The target is an HTH arsR-type domain-containing protein from Campylobacterota.

Target sequence: MLDMQAKIKIFKALGNETRFLIFKNVFTGGYTCSIDKKDPKVEVSAHATCVSTIAEHFEFSLPTISKHLKELREANIITMEKKGNKIYIEPNVEIVRELGGCFGTLADNFDKNRELFFGDVVVS

Starting minibinder sequence: SEEEFEELVEEMKVALMEIFVPLALQGRLSDRSERRFMRAIERIDNEPPDEEEARRIFEEMARILRSQ

Computed backbone of the complex, before any changes:
């Protein structure tokens, strides 16, 4: 179960319109990014390859996608794994499962937090 | 106190995001509803509200989630 500080970090990382759209796209199907090996002398970073691949699905600039992808990775809500010449971008499975497992509990917590804020509803 | 209010604001943001994220990922919100919700989150983060403004913003966010 995620504690409150972990939730704050995750939802702060998801609390940007552009960054959430990128995350939703990753969540819907993940990405497989292929490293171009036509010039084996050029080392291609995993990050740059994935930014280019993700950019095919959005109208955002490459620097914008790069920034948001980095923020999602640093918050540990997506993972990048290189296997050979491919890079797989997926949601962090542990995080996703814990978010999904909290859904029933969210209804109970929402009523409690609403009471604290709005002062009108008592959850007995 | 102001510290207690700030903590409540963060807790309410978390509670609303916990409902929002699954709905958005399941495709149960329109693109417009998602944008309105996220803009409200960004407003709170960029311009911390007083108590009256926070109530208005959180009530709007809750309405978005109910109106799917």
């Amino acid at each position: 179960m995620l504690d409150m500080q972990a939730k704050i970090k995750i939802f702060k990382a998801l609390g940007n319109e552009t960054r959430f759209l990128i995350f939703k796209n990753v969540f819907t199907g993940g990405y497989t990014c292929s490293i171009d090996k036509k010039d084996p002398k050029v080392e291609v970073s995993a990050h740059a390859t994935c930014v280019s691949t993700i950019a095919e699905h959005f109208e955002f600039s490459l620097p914008t996608i790069s920034k948001h992808l980095k923020e999602l990775r640093e918050a540990n809500i997506i993972t990048m794994e290189k296997k050979g010449n491919k890079i797989y971008i997926e949601p962090n499975v542990e995080i996703v499962r814990e978010l999904g497992g909290c859904f029933g509990t969210l209804a109970d917590n929402f009523d409690k937090n609403r009471e604290l804020f709005f002062g009108d509803v008592v959850v007995s | 106190s102001e510290e207690e209010f700030e903590e409540l604001v963060e807790e309410m943001k978390v509670a609303l995001m916990e409902i929002f994220v699954p709905l958005a990922l399941q495709g149960r919100l329109s693109d417009r509803s998602e944008r309105r919700f996220m803009r409200a989150i960004e407003r709170i983060d960029n311009e911390p509200p007083d108590e009256e403004e926070a109530r208005r913003i959180f009530e709007e966010m809750a309405r978005i989630l109910r109106s799917q």

All structures and binding outcomes here are predictions drawn from computed models of the interface, not measurements.

The first design carried K13Y, in helix 1 of the binder, where the lysine had made no consistent contact with the target. The edit was predicted to strengthen binding, and this became the working design. The tyrosine lay against target F11 and K12 and formed a hydrogen bond to the backbone of F11. The binder also shifted: its E10, V21 and P22 picked up target I8, F103 and C102, respectively, while its L8 and M12 left target L116 and F117. The ring probably supplied an anchor that the flexible lysine had not.

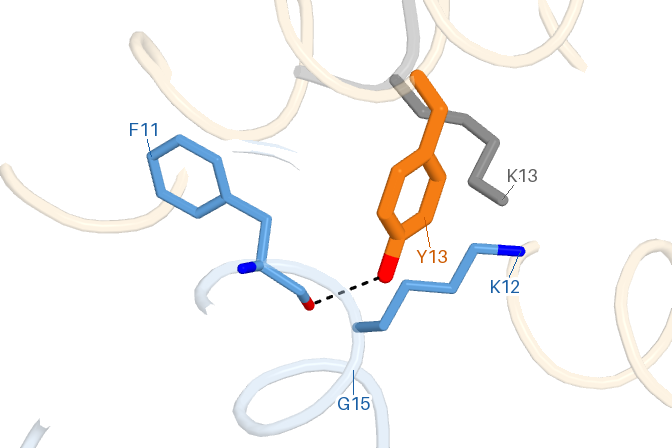
K13Y beside target F11, K12 and G15, with the old side chain in gray, the new one in orange and target residues in blue. Here and below, any dashes link polar atoms that lie close in one sampled model; a bond that most other predictions lack is treated as absent in the text.

In helix 2, E34A replaced a glutamate that rested on target F20 and formed a salt bridge with target K24. The predicted loss was large, and the edit was dropped. The binder could no longer be placed reliably on the target, so there were no new contacts to inspect. Alanine presumably offered neither the charge to pair with the lysine nor the length to reach the ring.

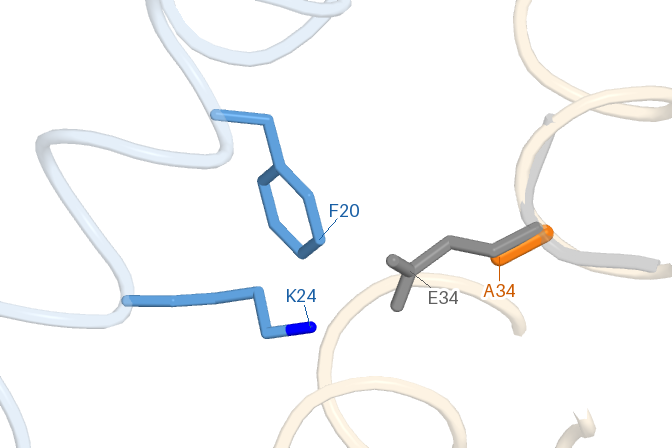
E34A overlaid on the working design's pose, near target F20 and K24.

The next design combined E10A, F20Y and A24Y in helix 1 with M38V in helix 2. Binder E10 had touched target I8, binder F20 and A24 had both met target F20, and binder M38 had covered target G15, E17 and F20. This design was predicted to bind much more weakly and was set aside. No dependable complex emerged. The tyrosines may have crowded target F20, or the short valine may have left a gap, but the edits could not be judged separately.

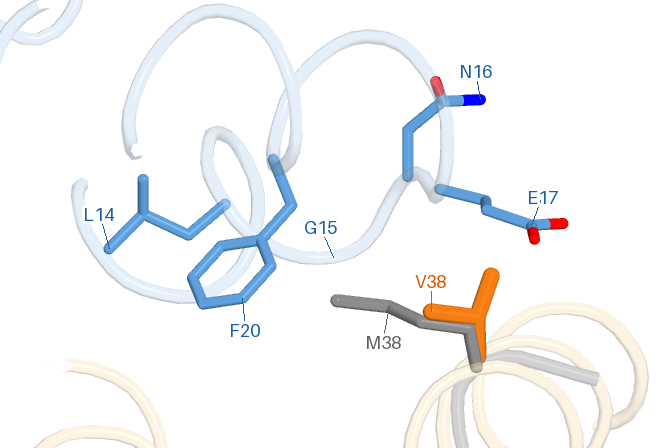
M38V on the working design's pose, with target L14, G15, N16, E17 and F20.

M17F put an aromatic ring in helix 1 where methionine had nestled against target F11 and L14. It was predicted to be very harmful, and methionine stayed. The model found no convincing bound arrangement. Both side chains are hydrophobic, so shape was the likely issue: methionine can bend into spaces that a rigid ring cannot enter.

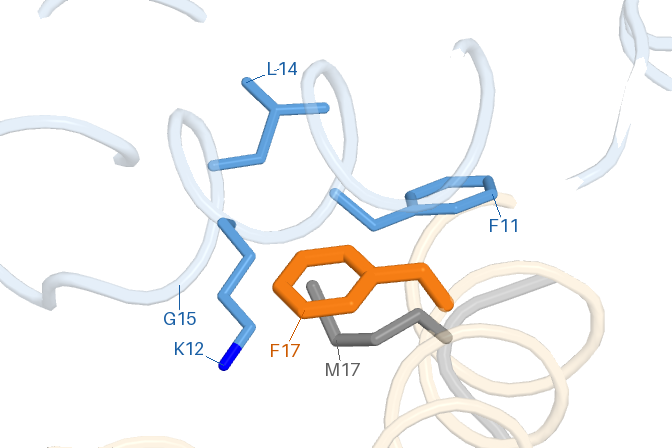
M17F superimposed on the working design, beside target F11, K12, L14 and G15.

One position along, E18Y exchanged a glutamate that paired with target K7 and leaned on target F11. Predicted binding weakened sharply, so the working design was unchanged. The variant's placement was uncertain, but tyrosine could not have kept the salt bridge, and any aromatic contact with target F11 apparently failed to compensate.

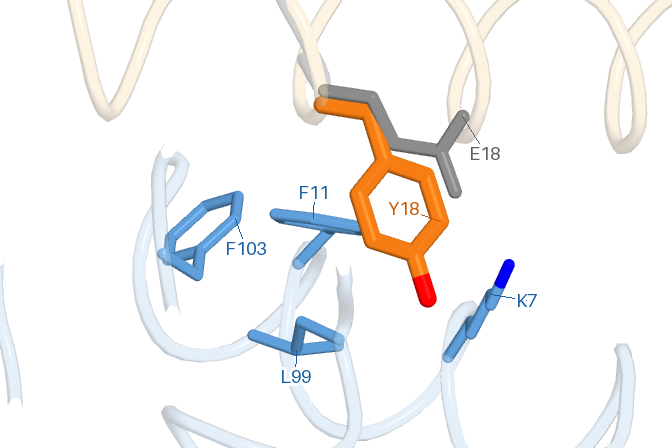
E18Y on the working design's pose, among target K7, F11, L99 and F103.

E34D shortened the binder glutamate that met target F20 and K24 by one carbon while keeping its negative charge. The result was a large predicted loss, and the edit was not kept. With no trustworthy complex to examine, the simplest inference was that reach mattered, since even a suitable charge does little if the side chain cannot bring it to its partner.

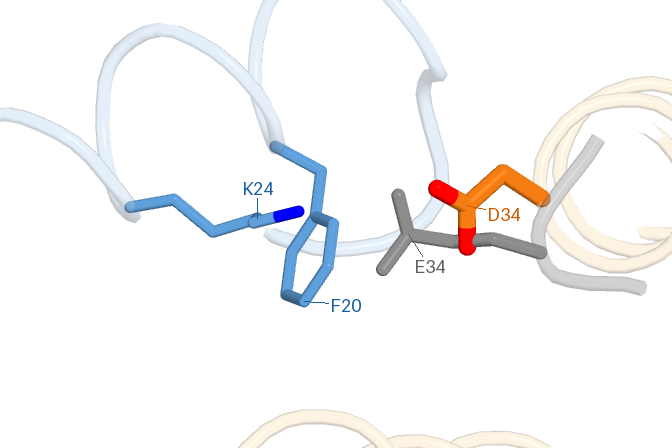
E34D overlaid on the working design, next to target F20 and K24.

M38R placed arginine where the binder's methionine had lain across target G15, E17 and F20. This design was predicted to bind far more weakly and was discarded. It had no well-defined position on the target. Although target E17 offered an opposite charge, pressing a charged group against glycine and phenylalanine probably cost more in lost hydration than any pairing could repay.

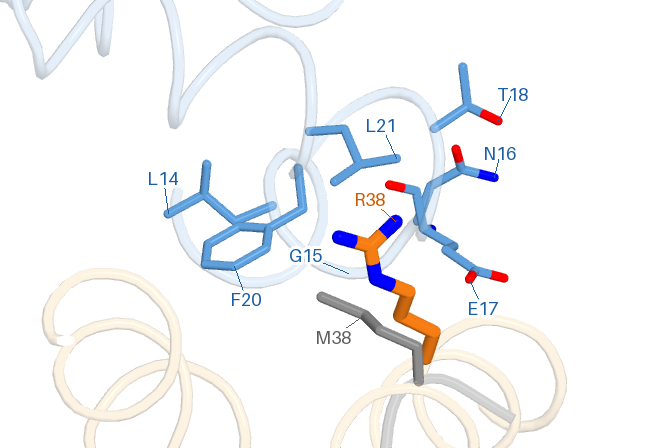
M38R on the working design's pose, with target residues including G15, N16, E17 and F20.

E10Q swapped the helix 1 glutamate touching target I8 for its neutral amide counterpart. The design was predicted to bind more tightly and became the working design, now holding K13Y and E10Q. Glutamine touched the same isoleucine, so the contacts alone did not explain the gain. A neutral side chain may simply have been easier to accommodate beside a hydrophobic one.

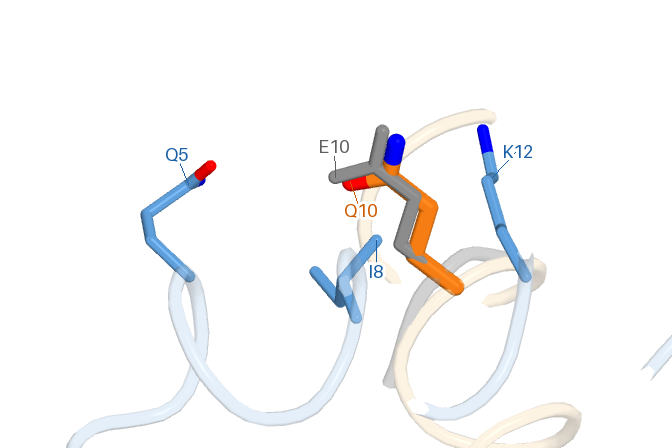
E10Q with target Q5, I8 and K12.

E34I introduced a branched hydrophobic residue in place of the binder's salt bridge partner for target K24. The edit was predicted to weaken binding, and glutamate was retained. Isoleucine did settle against target F20 and K24. Such packing may have partly replaced the charge pair, which would fit the steeper losses with the smaller alanine and aspartate, although those were made in an earlier working design.

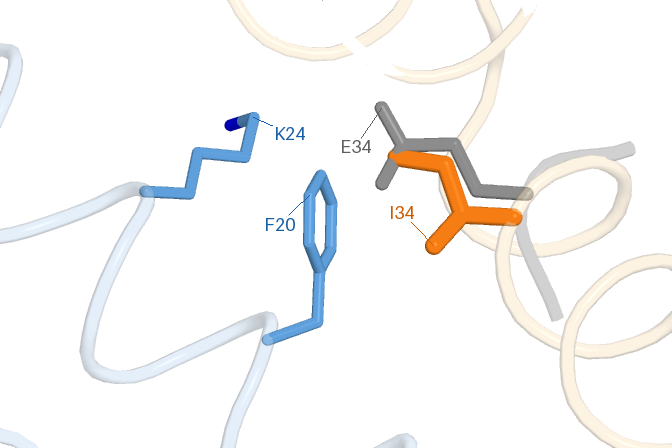
E34I beside target F20 and K24.

Farther along helix 2, D45K reversed the charge of an aspartate that only grazed target K12 and G15. A large predicted loss followed, and the edit was abandoned. The lysine contacted target K12 and hydrogen-bonded to the backbone of target G15, but it also came near the positive target R19. The binder shifted, pulling its V21 off target L14 and F103 and its L25 off target L106. Repulsion and lost hydrophobic packing probably outweighed the new hydrogen bond.

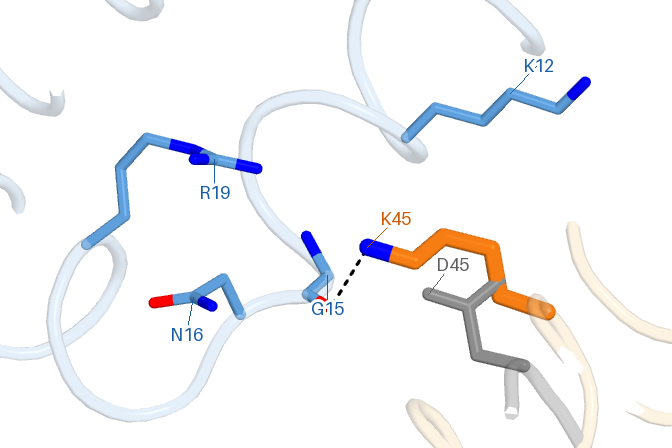
D45K near target K12, G15, N16 and R19, with the previous binder overlaid on the new pose.

Another design joined A24S and Q26M in helix 1 to M38F and I41V in helix 2. Binder A24 had touched target F20, binder Q26 target L106, and binder I41 target G15, while binder M38 had spanned target G15, N16, E17 and F20. Together the edits were predicted to strengthen binding, and all four entered the working design. The serine kept the contact with target F20 and added a hydrogen bond to target K24. The phenylalanine and valine kept their predecessors' partners, and the new methionine only brushed target L106. The added hydrogen bond or the flat ring lying over target G15 could have helped, but no edit was tested alone.

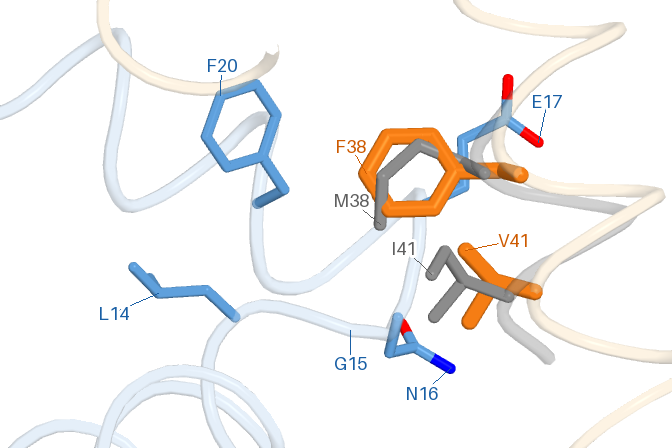
M38F and I41V with target L14, G15, N16, E17 and F20.

P22E replaced a helix 1 proline that sat against target C102, F103 and L106. It was predicted to be harmful and was not carried forward. Of those partners, the glutamate kept only F103. Proline is often unwelcome within a helix, but here its compact, nonpolar ring seemed to suit the hydrophobic patch better than a charged chain did.

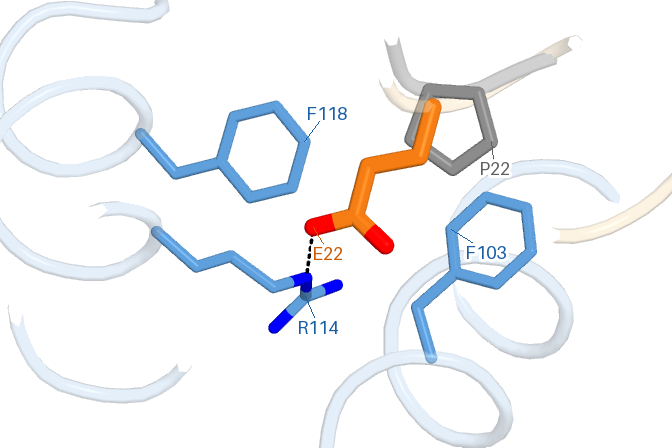
P22E with target F103, R114 and F118, the previous binder superimposed on the new pose.

P22E was then combined with E18M, S24A and E34R. Besides the proline's hydrophobic contacts, these edits involved binder E18, which met target K7 and F11, binder S24, which met target F20 and K24, and binder E34, which paired with target K24. The design was predicted to bind much more weakly and was rejected. No reliable bound structure was obtained. Removing both salt bridges and the serine's hydrogen bond, while putting arginine near a target lysine, plausibly compounded the cost of P22E.

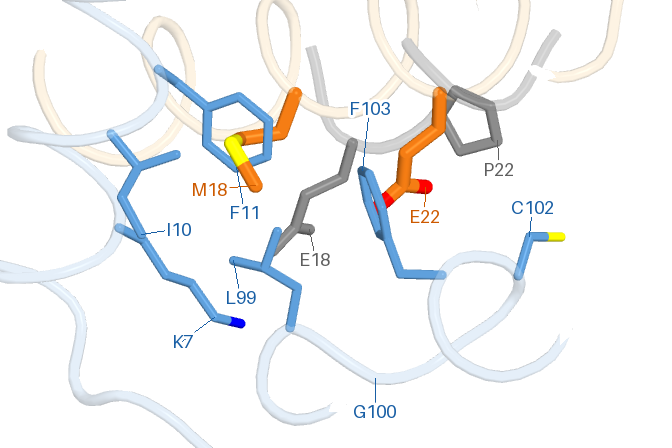
E18M and P22E on the working design's pose, with target residues including K7, F11, C102 and F103.

Q10Y enlarged the binder residue resting on target I8. Predicted binding was essentially unchanged, and the working design kept glutamine. The tyrosine reached target K12 as well as I8, yet the extra contact brought no evident benefit. This fitted the idea that being uncharged mattered more here than covering more surface.

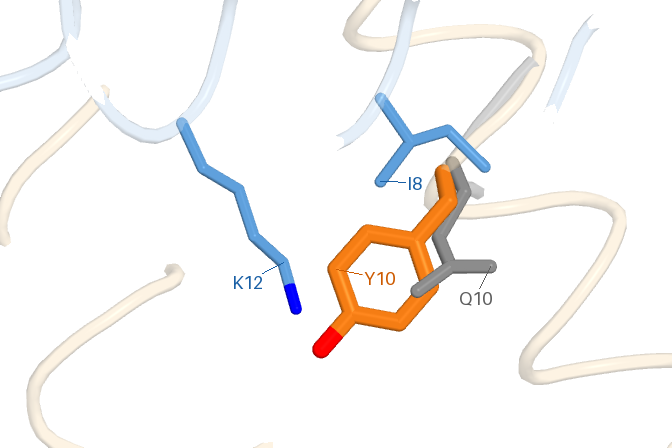
Q10Y beside target I8 and K12.

M17K substituted lysine for the binder methionine lying on target F11 and L14. The edit was predicted to weaken binding greatly and was dropped. The model could not settle on a placement. Lysine is flexible like methionine but would have carried a charge into a nonpolar site. Taken with M17F, this suggested that the position needed both pliability and hydrophobicity.

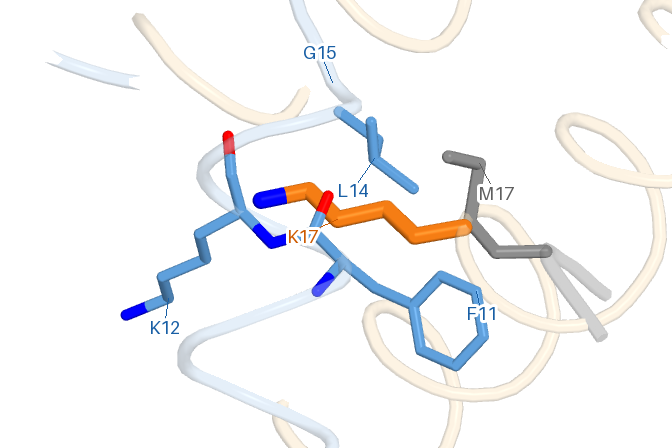
M17K overlaid on the working design, near target F11, K12, L14 and G15.

F38Y added a hydroxyl to the binder ring covering target G15, N16, E17 and F20. The predicted loss was severe, so phenylalanine remained. There was no credible complex to show why, but the hydroxyl may have lacked room or a hydrogen-bonding partner. Like M38R, it pointed to a site that disfavored a polar tip.

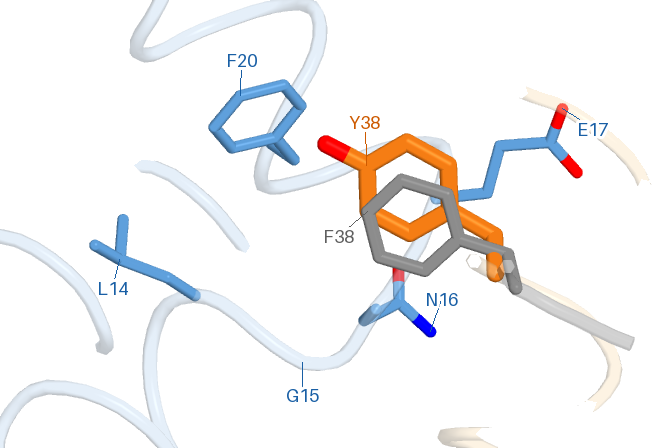
F38Y on the working design's pose, beside target L14, G15, N16, E17 and F20.

E11F, F20I, S24Y and D45H were made together. Binder E11 had touched target M4, binder F20 and S24 had flanked target F20, with the serine also bonded to target K24, and binder D45 had skimmed target G15. The combination was predicted to be very harmful and was not adopted. Its binding geometry was unresolved, and no single edit could be blamed. Both designs with tyrosine at binder position 24 fared poorly, which hinted at crowding without establishing it.

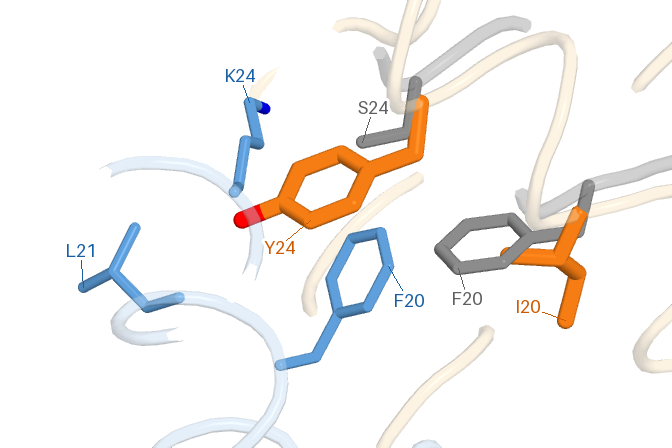
S24Y and F20I superimposed on the working design, with target F20, L21 and K24.

A further design carried E11M, S24D, L25E and F38Y. Binder E11 had contacted target M4, binder S24 target F20 and K24, and binder F38 the patch around target G15. Binder L25 had been tucked among target F23, K24, F27 and L106. This design was predicted to bind far more weakly, leaving the working design in place. It could not be positioned with confidence. F38Y had produced a large predicted loss alone, and a charge in the leucine's largely hydrophobic surroundings may have added to it.

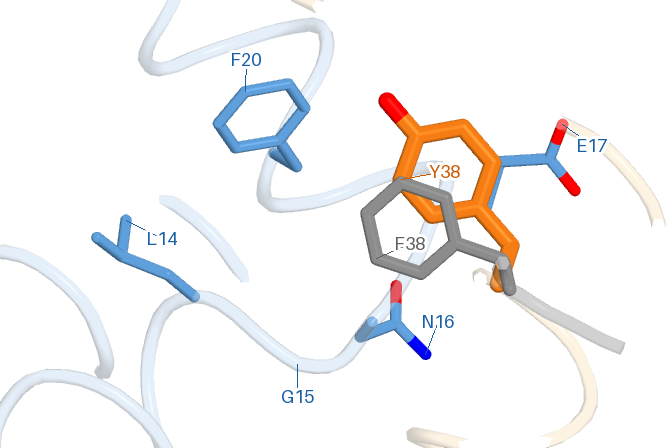
F38Y overlaid on the working design, among target L14, G15, N16, E17 and F20.

The best design overall carried E10Q, K13Y, A24S, Q26M, M38F and I41V. It was predicted to bind much more tightly than the starting design, and its interface was modeled with confidence.

Final sequence: SEEEFEELVQEMYVALMEIFVPLSLMGRLSDRSERRFFRAVERIDNEPPDEEEARRIFEEMARILRSQ

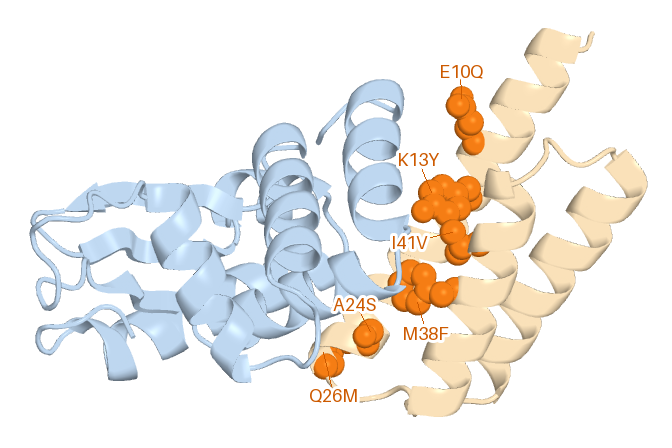
The final complex, with the target in pale blue, the binder in pale orange and side chains that differ from the start as orange spheres.

The predictions favored a binder whose first helix laid nonpolar side chains across the target's hydrophobic surface. Around target F11, that meant tyrosine at binder position 13, offering both packing and a hydrogen bond to the backbone, and a flexible methionine at 17. A compact proline at binder position 22 suited target C102, F103 and L106, and a neutral glutamine or tyrosine at 10 suited target I8. Binder V14, F20, V21 and L25 completed this face, though none was tested alone. From helix 2, the patch spanning target G15 to F20 accepted methionine or phenylalanine at binder position 38, with isoleucine or valine at 41 beside it.

For the target's K7 and K24, the predictions favored glutamates at binder positions 18 and 34, with a small serine at 24 as a possible further partner for target K24. They disfavored shortening or replacing binder E34, and among other binder positions they argued against tyrosine at 18, a rigid ring or a charge at 17, glutamate at 22, a polar tip at 38, and a positive charge at 45, close to target R19.